The nanobody covered a largely polar surface on a domain-sized sequence from the small-conductance mechanosensitive channel of Paracoccaceae, formed by two helical stretches and a short charged loop. All structures and effects described here were predicted, and none rests on a binding measurement.

Target sequence: MPNSEIWNQVITNYSVYDTRRAEWTFGVGYGSNLAEAERVIRDTILSDERSKTEPEPFIQVNNLGESSVDFLVRVWVSSADHFQYQADMKRKVKEALDANGIEIPFPARTLYQVGPE

Starting nanobody: QVQLQESGGGLVQAGGSLRLSCAASGRTFSISLMGWFRKAPGKEREFVAAILSRRDETYYADSVKGRFAFSRDNAKNTVYLQMNSLKPEDTAVYYCVARDYYIYNPEPENLYQYWGQGTQVTVSS

Backbone model:
Amino acid sequence: MPNSEIWNQVITNYSVYDTRRAEWTFGVGYGSNLAEAERVIRDTILSDERSKTEPEPFIQVNNLGESSVDFLVRVWVSSADHFQYQADMKRKVKEALDANGIEIPFPARTLYQVGPE
Amino acid sequence: QVQLQESGGGLVQAGGSLRLSCAASGRTFSISLMGWFRKAPGKEREFVAAILSRRDETYYADSVKGRFAFSRDNAKNTVYLQMNSLKPEDTAVYYCVARDYYIYNPEPENLYQYWGQGTQVTVSS
């Protein structure tokens, strides 16, 4: 390989400034005020400096589950922040829903296993 | 993870003014809300004021509305409490507080994760 291709490969391999989408599903009890739940989730996201506002965060009910009404949430963050942000925000949203009296039938979790089983 | 450092306390005569500062360090990017509580001798800690991290929304206890003004430095991670028309009953240790998730009601002290060391404000009559 020419040295220029090695250099480009090295630069590409160490790039950490791209953006990446974080995604979660948060379930709330069927008795919950859904507008209030959405507001708590949105405000928790928008208060974190890592949350990108373009593209705009996606927050909507996308499923009526057995015991919960499920919000699908998608937020763009820097690739460097993605792992920590996804874990942080899972906890922060769960705690915010609790603190605001919104029932959570199950702990918030990634709906799907990431990677091979 | 977040450290809070208050400053600006001191002795002031009734009717005077004082400005408290609170600088946050550490994982400040996740802070959703900052605020102030105070502890007067013989009383329980009470809520004074709070500000949402990325919004203009501020909240004040009834006892300080119109006299205290809470603001944030655009350089971020530092908030100020401007205290005007001070009364002897404002004498207390003032604590900067923070949390990294949103709360609808900012008044309950048990919902704040991070507490500063406190700064003494004494208002003489």

Residues are numbered sequentially along each chain, without an antibody scheme. Each step changed only the nanobody and was compared with the reference, the best design up to that point.

The first step combined Arg27Asp in CDR1 with Tyr101His in CDR3. Arg27 had formed a salt bridge with target Asp88, close to the like-charged Arg50, while Tyr101 lay against target Lys92, Glu95, Ala96 and Ala99. The variant ranked worse and could not be placed reliably on the target. Reversing the charge beside Asp88 or shrinking the ring could each have contributed.

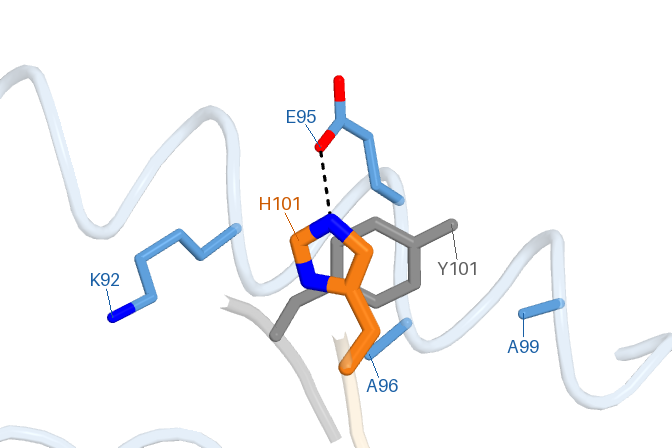
Tyr101His, with the old side chain in gray, the new in orange, and target Lys92, Glu95, Ala96 and Ala99 in blue. Here and below, any dashes link polar atoms that lie close in one sampled model; a bond that most other predictions lack is treated as absent in the text.

Arg27Glu and Tyr101Arg revisited those sites, together with Tyr102Gln and Ile103Phe. Tyr102 had rested on target Asp43 and Thr44, and Ile103 only grazed Ala99 and Asn100. Computed binding went down, leaving the pose uncertain. Two flexible polar side chains may have covered the helices less well than the tyrosines.

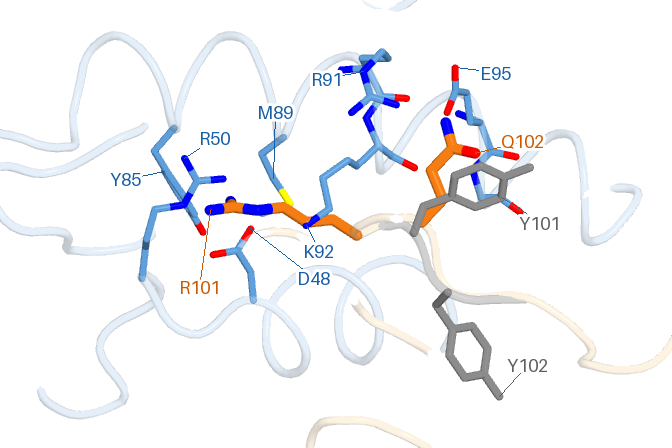
Tyr102Gln and Tyr101Arg, overlaid on the reference pose near target Arg91, Lys92, Glu95 and Ala96.

Next came Arg27Gln, Arg55Ser, Tyr104Asp and Leu111Glu. Arg27 and Arg55 had paired with target Asp88 and Asp43, respectively, Tyr104 contacted Asn100, and Leu111 touched Ala99. The predicted effect was negative, and no dependable complex emerged. Removing two positive charges while adding two negative ones plausibly suited this acid-rich surface poorly.

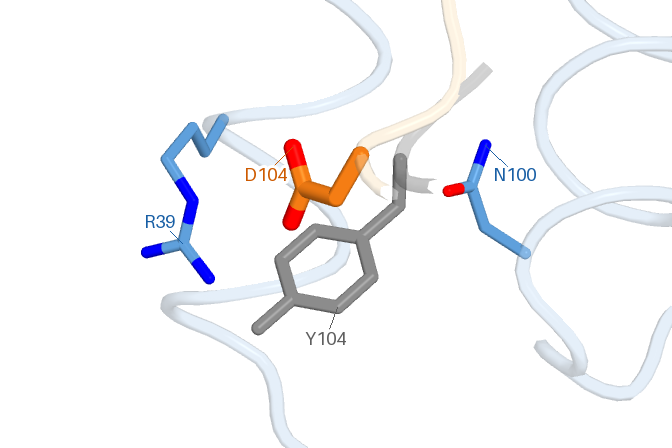
Tyr104Asp, overlaid on the reference pose beside target Arg39 and Asn100.

The fourth step paired Phe29Gly with Tyr101Asn. Phe29 had leaned on target Arg50 and made a backbone-to-backbone hydrogen bond with Glu49, while Tyr101 covered the helix from Lys92 to Ala99. This design underperformed in silico, with its placement unresolved. Both changes removed aromatic surface, and glycine may also have loosened CDR1.

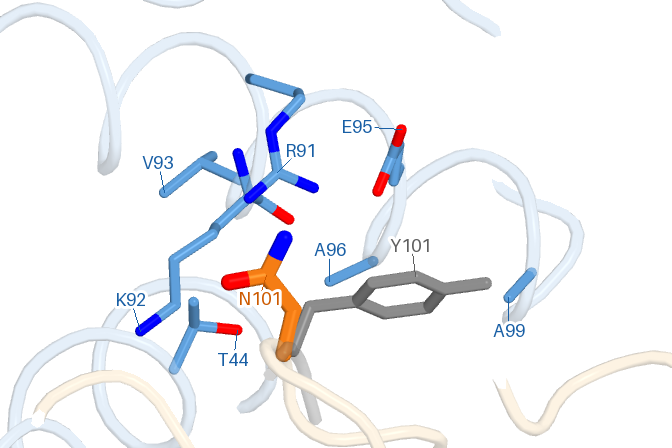
Tyr101Asn, overlaid on the reference pose near target Lys92, Glu95, Ala96 and Ala99.

Arg27Asn, Phe29Tyr, Tyr102Met and Tyr104Gly then altered the residues facing target Asp88, Arg50, Thr44 and Asn100, respectively. By the model, the variant was less likely to bind, and its contacts could not be trusted. The loss of the salt bridge or of the entire side chain at 104 offered possible explanations, though neither was isolated.

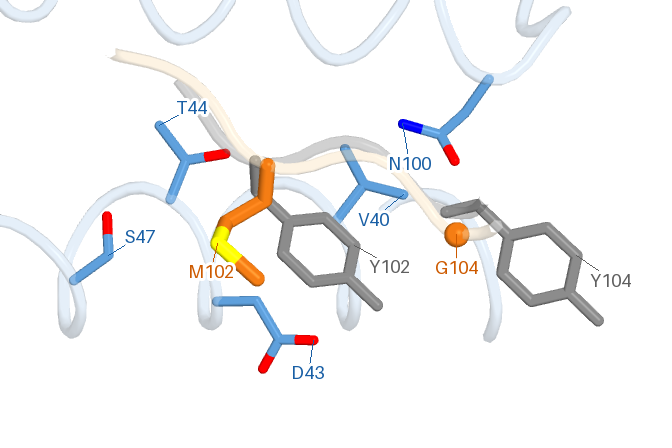
Tyr102Met and Tyr104Gly beside target Val40, Asp43, Thr44 and Asn100.

The sixth step introduced Ser30Tyr, Arg54Lys, Tyr102Met and Ile103Val. Ser30 had shared a backbone hydrogen bond with target Lys92, and Arg54 in CDR2 ran along Leu46 to Glu49, bonding to the backbone of Leu46 and Asp48. Tyr102 and Ile103 held their original contacts. The design ranked worse, without a credible pose. Tyrosine may have crowded position 30, and lysine offers fewer hydrogen bonds than arginine.

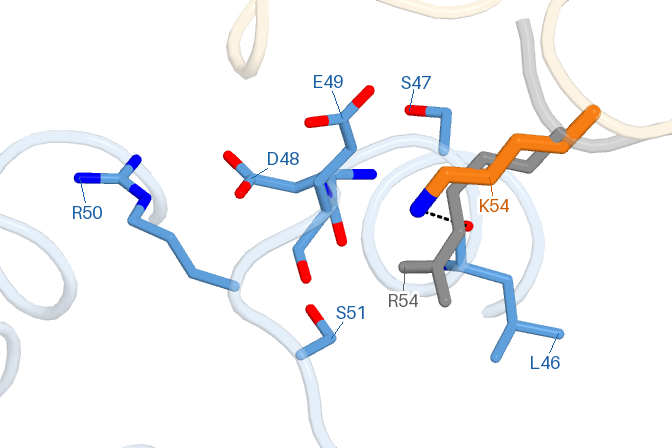
Arg54Lys beside target Leu46, Ser47, Asp48 and Glu49.

Arg27Glu was then coupled with Tyr104Arg, replacing the partners of target Asp88 and Asn100. Computed binding fell, and the orientation remained doubtful. Each change may have brought like charges together, glutamate near target Asp88 and arginine near target Arg39.

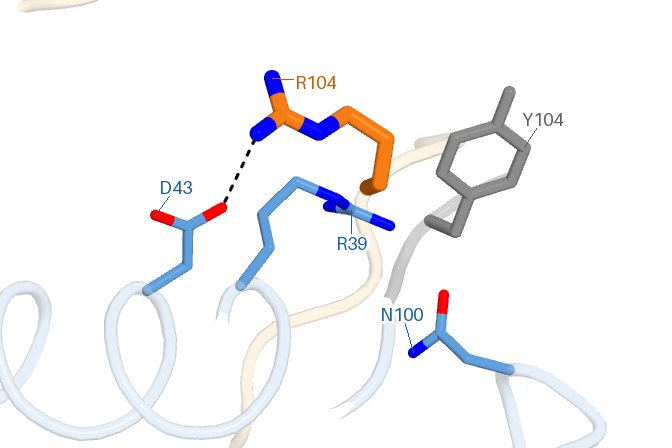
Tyr104Arg beside target Arg39, Asp43 and Asn100.

Phe29Trp and Ser30Arg enlarged the neighbouring CDR1 residues that had met target Glu49 and Arg50, and Lys92, respectively. The pair underperformed in silico and gave no well-defined complex. An arginine at 30 might have been repelled by Lys92, although the added bulk could also have mattered.

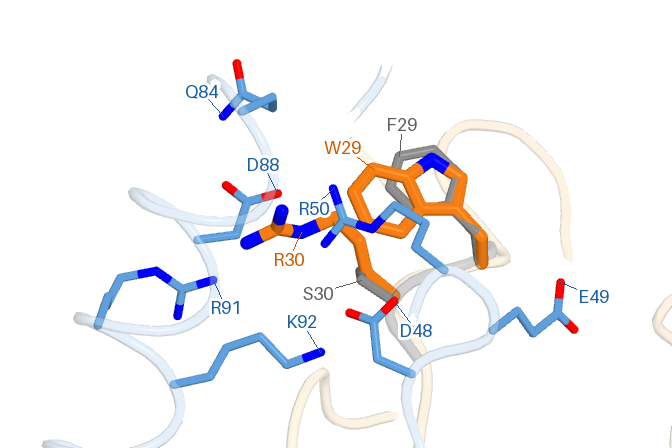
Phe29Trp and Ser30Arg, overlaid on the reference pose near target Glu49, Arg50, Asp88 and Lys92.

The ninth step combined Phe29Tyr, at the contact with target Glu49 and Arg50, with Ser53Arg, where the serine had only brushed Ser47. This variant ranked better and became the reference, carrying both changes forward. Tyr29 kept the contacts of the phenylalanine, Arg53 lay against target Glu49 in a new salt bridge, and the unchanged Tyr104 gained a hydrogen bond to target Arg39. The added charge pair was a plausible source of the gain, but it was not tested alone.

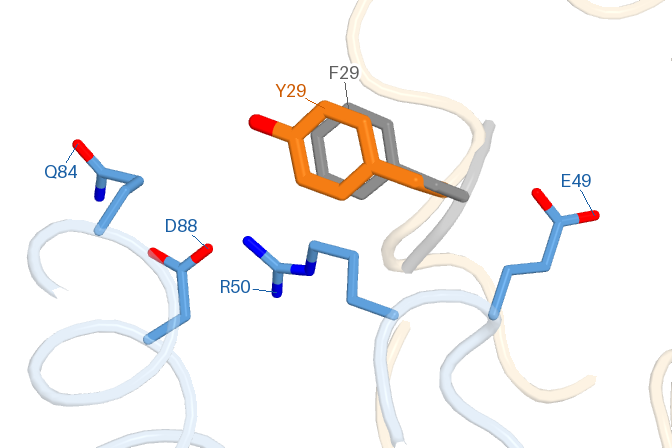
Phe29Tyr beside target Glu49, Arg50, Gln84 and Asp88.

Tyr29Phe, Ser30Pro, Arg53Pro and Tyr102Met followed. In the new reference, Tyr29 and Arg53 both engaged target Glu49, Ser30 bonded to Lys92, and Tyr102 added a backbone bond with Asn100 to its contacts with Asp43 and Thr44. The predicted effect was strongly negative, with no reliable placement. The prolines removed the Glu49 salt bridge and the serine hydroxyl, and may have distorted both loops.

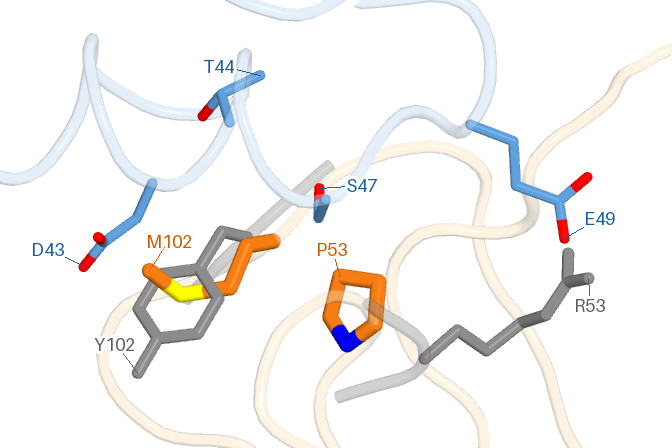
Tyr102Met and Arg53Pro, overlaid on the reference pose near target Asp43, Thr44, Ser47 and Glu49.

The next step comprised Arg27Asp, Arg53Asn, Asp100Thr and Tyr104Ser. The first three residues had formed salt bridges with target Asp88, Glu49 and Arg91, respectively. Tyr104 now touched target Val40 and Asn100 and hydrogen-bonded to Arg39 and Asp43. The design ranked far worse and its pose was unresolved, probably because three charge pairs and a well-connected ring were removed at once.

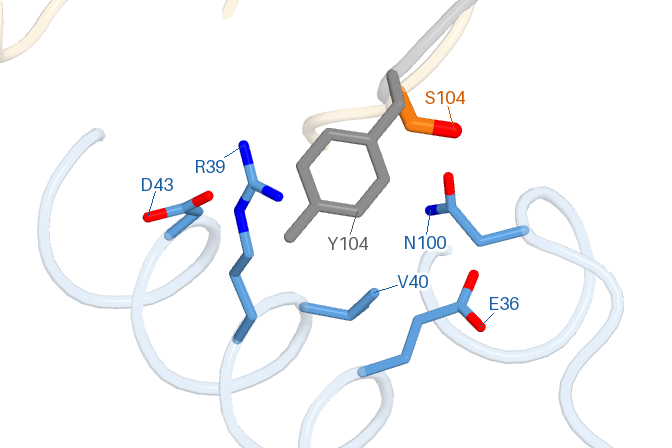
Tyr104Ser, overlaid on the reference pose near target Arg39, Val40, Asp43 and Asn100.

Tyr102Met, facing target Asp43 and Thr44, was then tried with Pro108Asn, at a position lacking any stable contact. Computed binding went down, and the complex was again uncertain. The contacts did not explain this, although the proline may have helped hold CDR3 in shape.

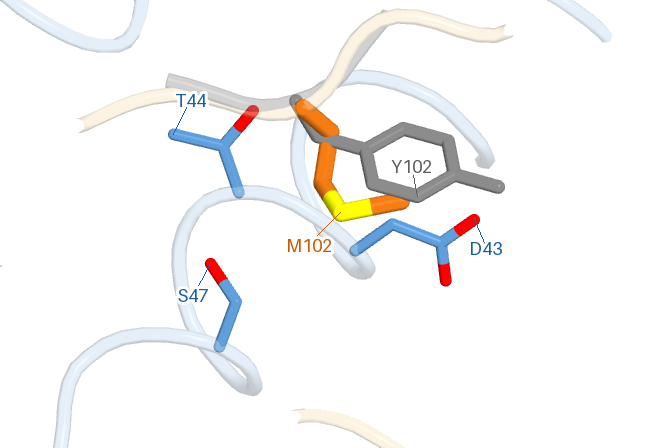
Tyr102Met beside target Asp43, Thr44 and Ser47.

Ser32Leu and Tyr104Arg replaced a serine hydrogen-bonded to target Ser47 and the tyrosine spanning Arg39, Val40, Asp43 and Asn100. The model judged this variant much less likely to bind and could not settle its position. Leucine may have been too large beside Ser47, while arginine again approached the target's own Arg39.

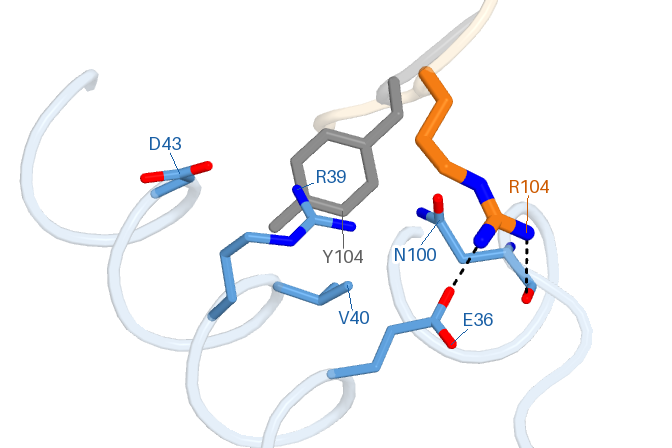
Tyr104Arg beside target Arg39, Val40, Asp43 and Asn100.

The fourteenth step brought together Ser32Ala, Arg55Ala, Arg99Val and Tyr102Met. Ser32 had bonded to target Ser47, Arg55 paired with Asp43, Tyr102 lay on Asp43 and Thr44, and the nanobody's Arg99 had no lasting partner. The variant outperformed the reference in silico by a wide margin and replaced it, with all four changes retained. Met102 kept the tyrosine's contacts and added a backbone hydrogen bond to target Thr44. Ala32 hardly reached Ser47, and neither Ala55 nor Val99 engaged the target steadily. Leu111 took over from Ile103 against target Ala99, and Tyr104 now bonded to the backbone of Arg39, losing its earlier bond to that residue.

These contacts did not readily explain so large a gain. Because Tyr102Met had also appeared in four poorer variants, it could not be credited alone, and the smaller neighbours may have let the loops settle more favourably.

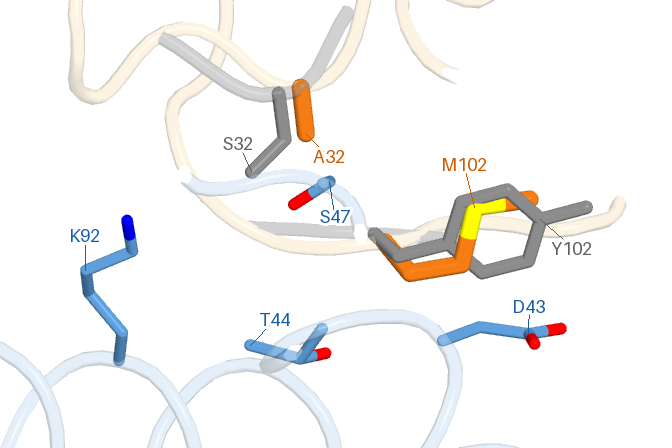
Tyr102Met and Ser32Ala beside target Asp43, Thr44, Ser47 and Lys92.

Tyr29Trp, Ala32Thr, Tyr104Thr and Gln113Tyr were then introduced. Tyr29 had rested on target Glu49 and Arg50, Ala32 skimmed Ser47, Tyr104 reached Arg39, Val40, Asp43 and Asn100, and Gln113 hydrogen-bonded to Glu95. Computed binding dropped sharply. Trp29 preserved its contacts, Thr32 gained a hydrogen bond to target Ser47, and Tyr113 both bonded to and lay against Glu95. Thr104, however, reached only Asn100. Losing its hold on the other helix was the likeliest cause, and added contacts elsewhere did not compensate.

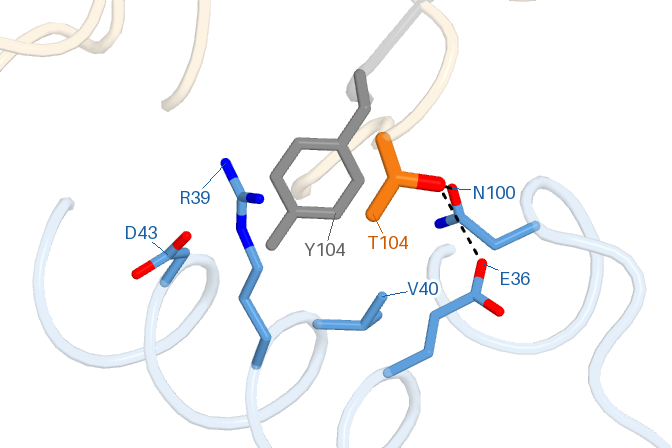
Tyr104Thr near target Arg39, Val40, Asp43 and Asn100.

The best design was therefore that of step fourteen, carrying Phe29Tyr, Ser32Ala, Ser53Arg, Arg55Ala, Arg99Val and Tyr102Met. It ranked far better than the start, and its interface was predicted with confidence.

Final nanobody: QVQLQESGGGLVQAGGSLRLSCAASGRTYSIALMGWFRKAPGKEREFVAAILRRADETYYADSVKGRFAFSRDNAKNTVYLQMNSLKPEDTAVYYCVAVDYMIYNPEPENLYQYWGQGTQVTVSS

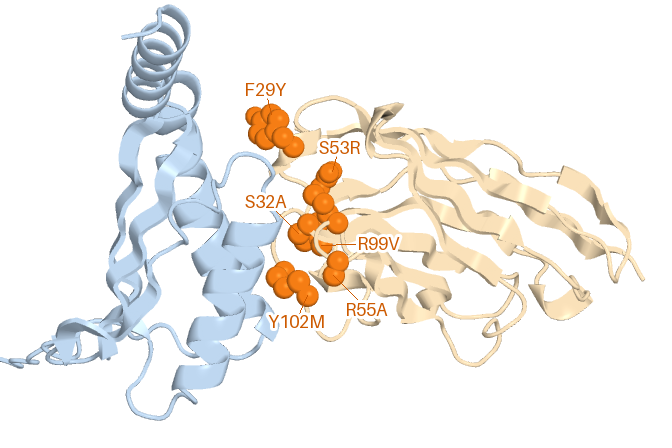
The final complex, with the target in pale blue, the nanobody in pale orange, and side chains differing from the start as orange spheres.

Since changes always came in groups, the preferences at single positions remained inferences. The predictions favoured a binder that covered both helices through CDR3, with Tyr101 against target Lys92, Glu95, Ala96 and Ala99, and Tyr104 reaching from Asn100 to Arg39, Val40 and Asp43. Every variant replacing either tyrosine ranked worse. Between them, methionine at 102 suited target Asp43 and Thr44, at least alongside Ala32, Ala55 and Val99.

Around this core, the model favoured complementary charges, with Arg27 facing target Asp88, Arg53 facing Glu49 and Asp100 facing Arg91, whereas the salt bridge from Arg55 was dispensable. It also favoured an aromatic residue at 29, preferably tyrosine, against the target's Glu49 and Arg50, serine at 30 beside Lys92, and a small side chain at 32. The changes to avoid, on these predictions, were acidic or neutral replacements at 27, small or charged residues at 101 and 104, bulk at 30 and 32, and proline at 30 and 53.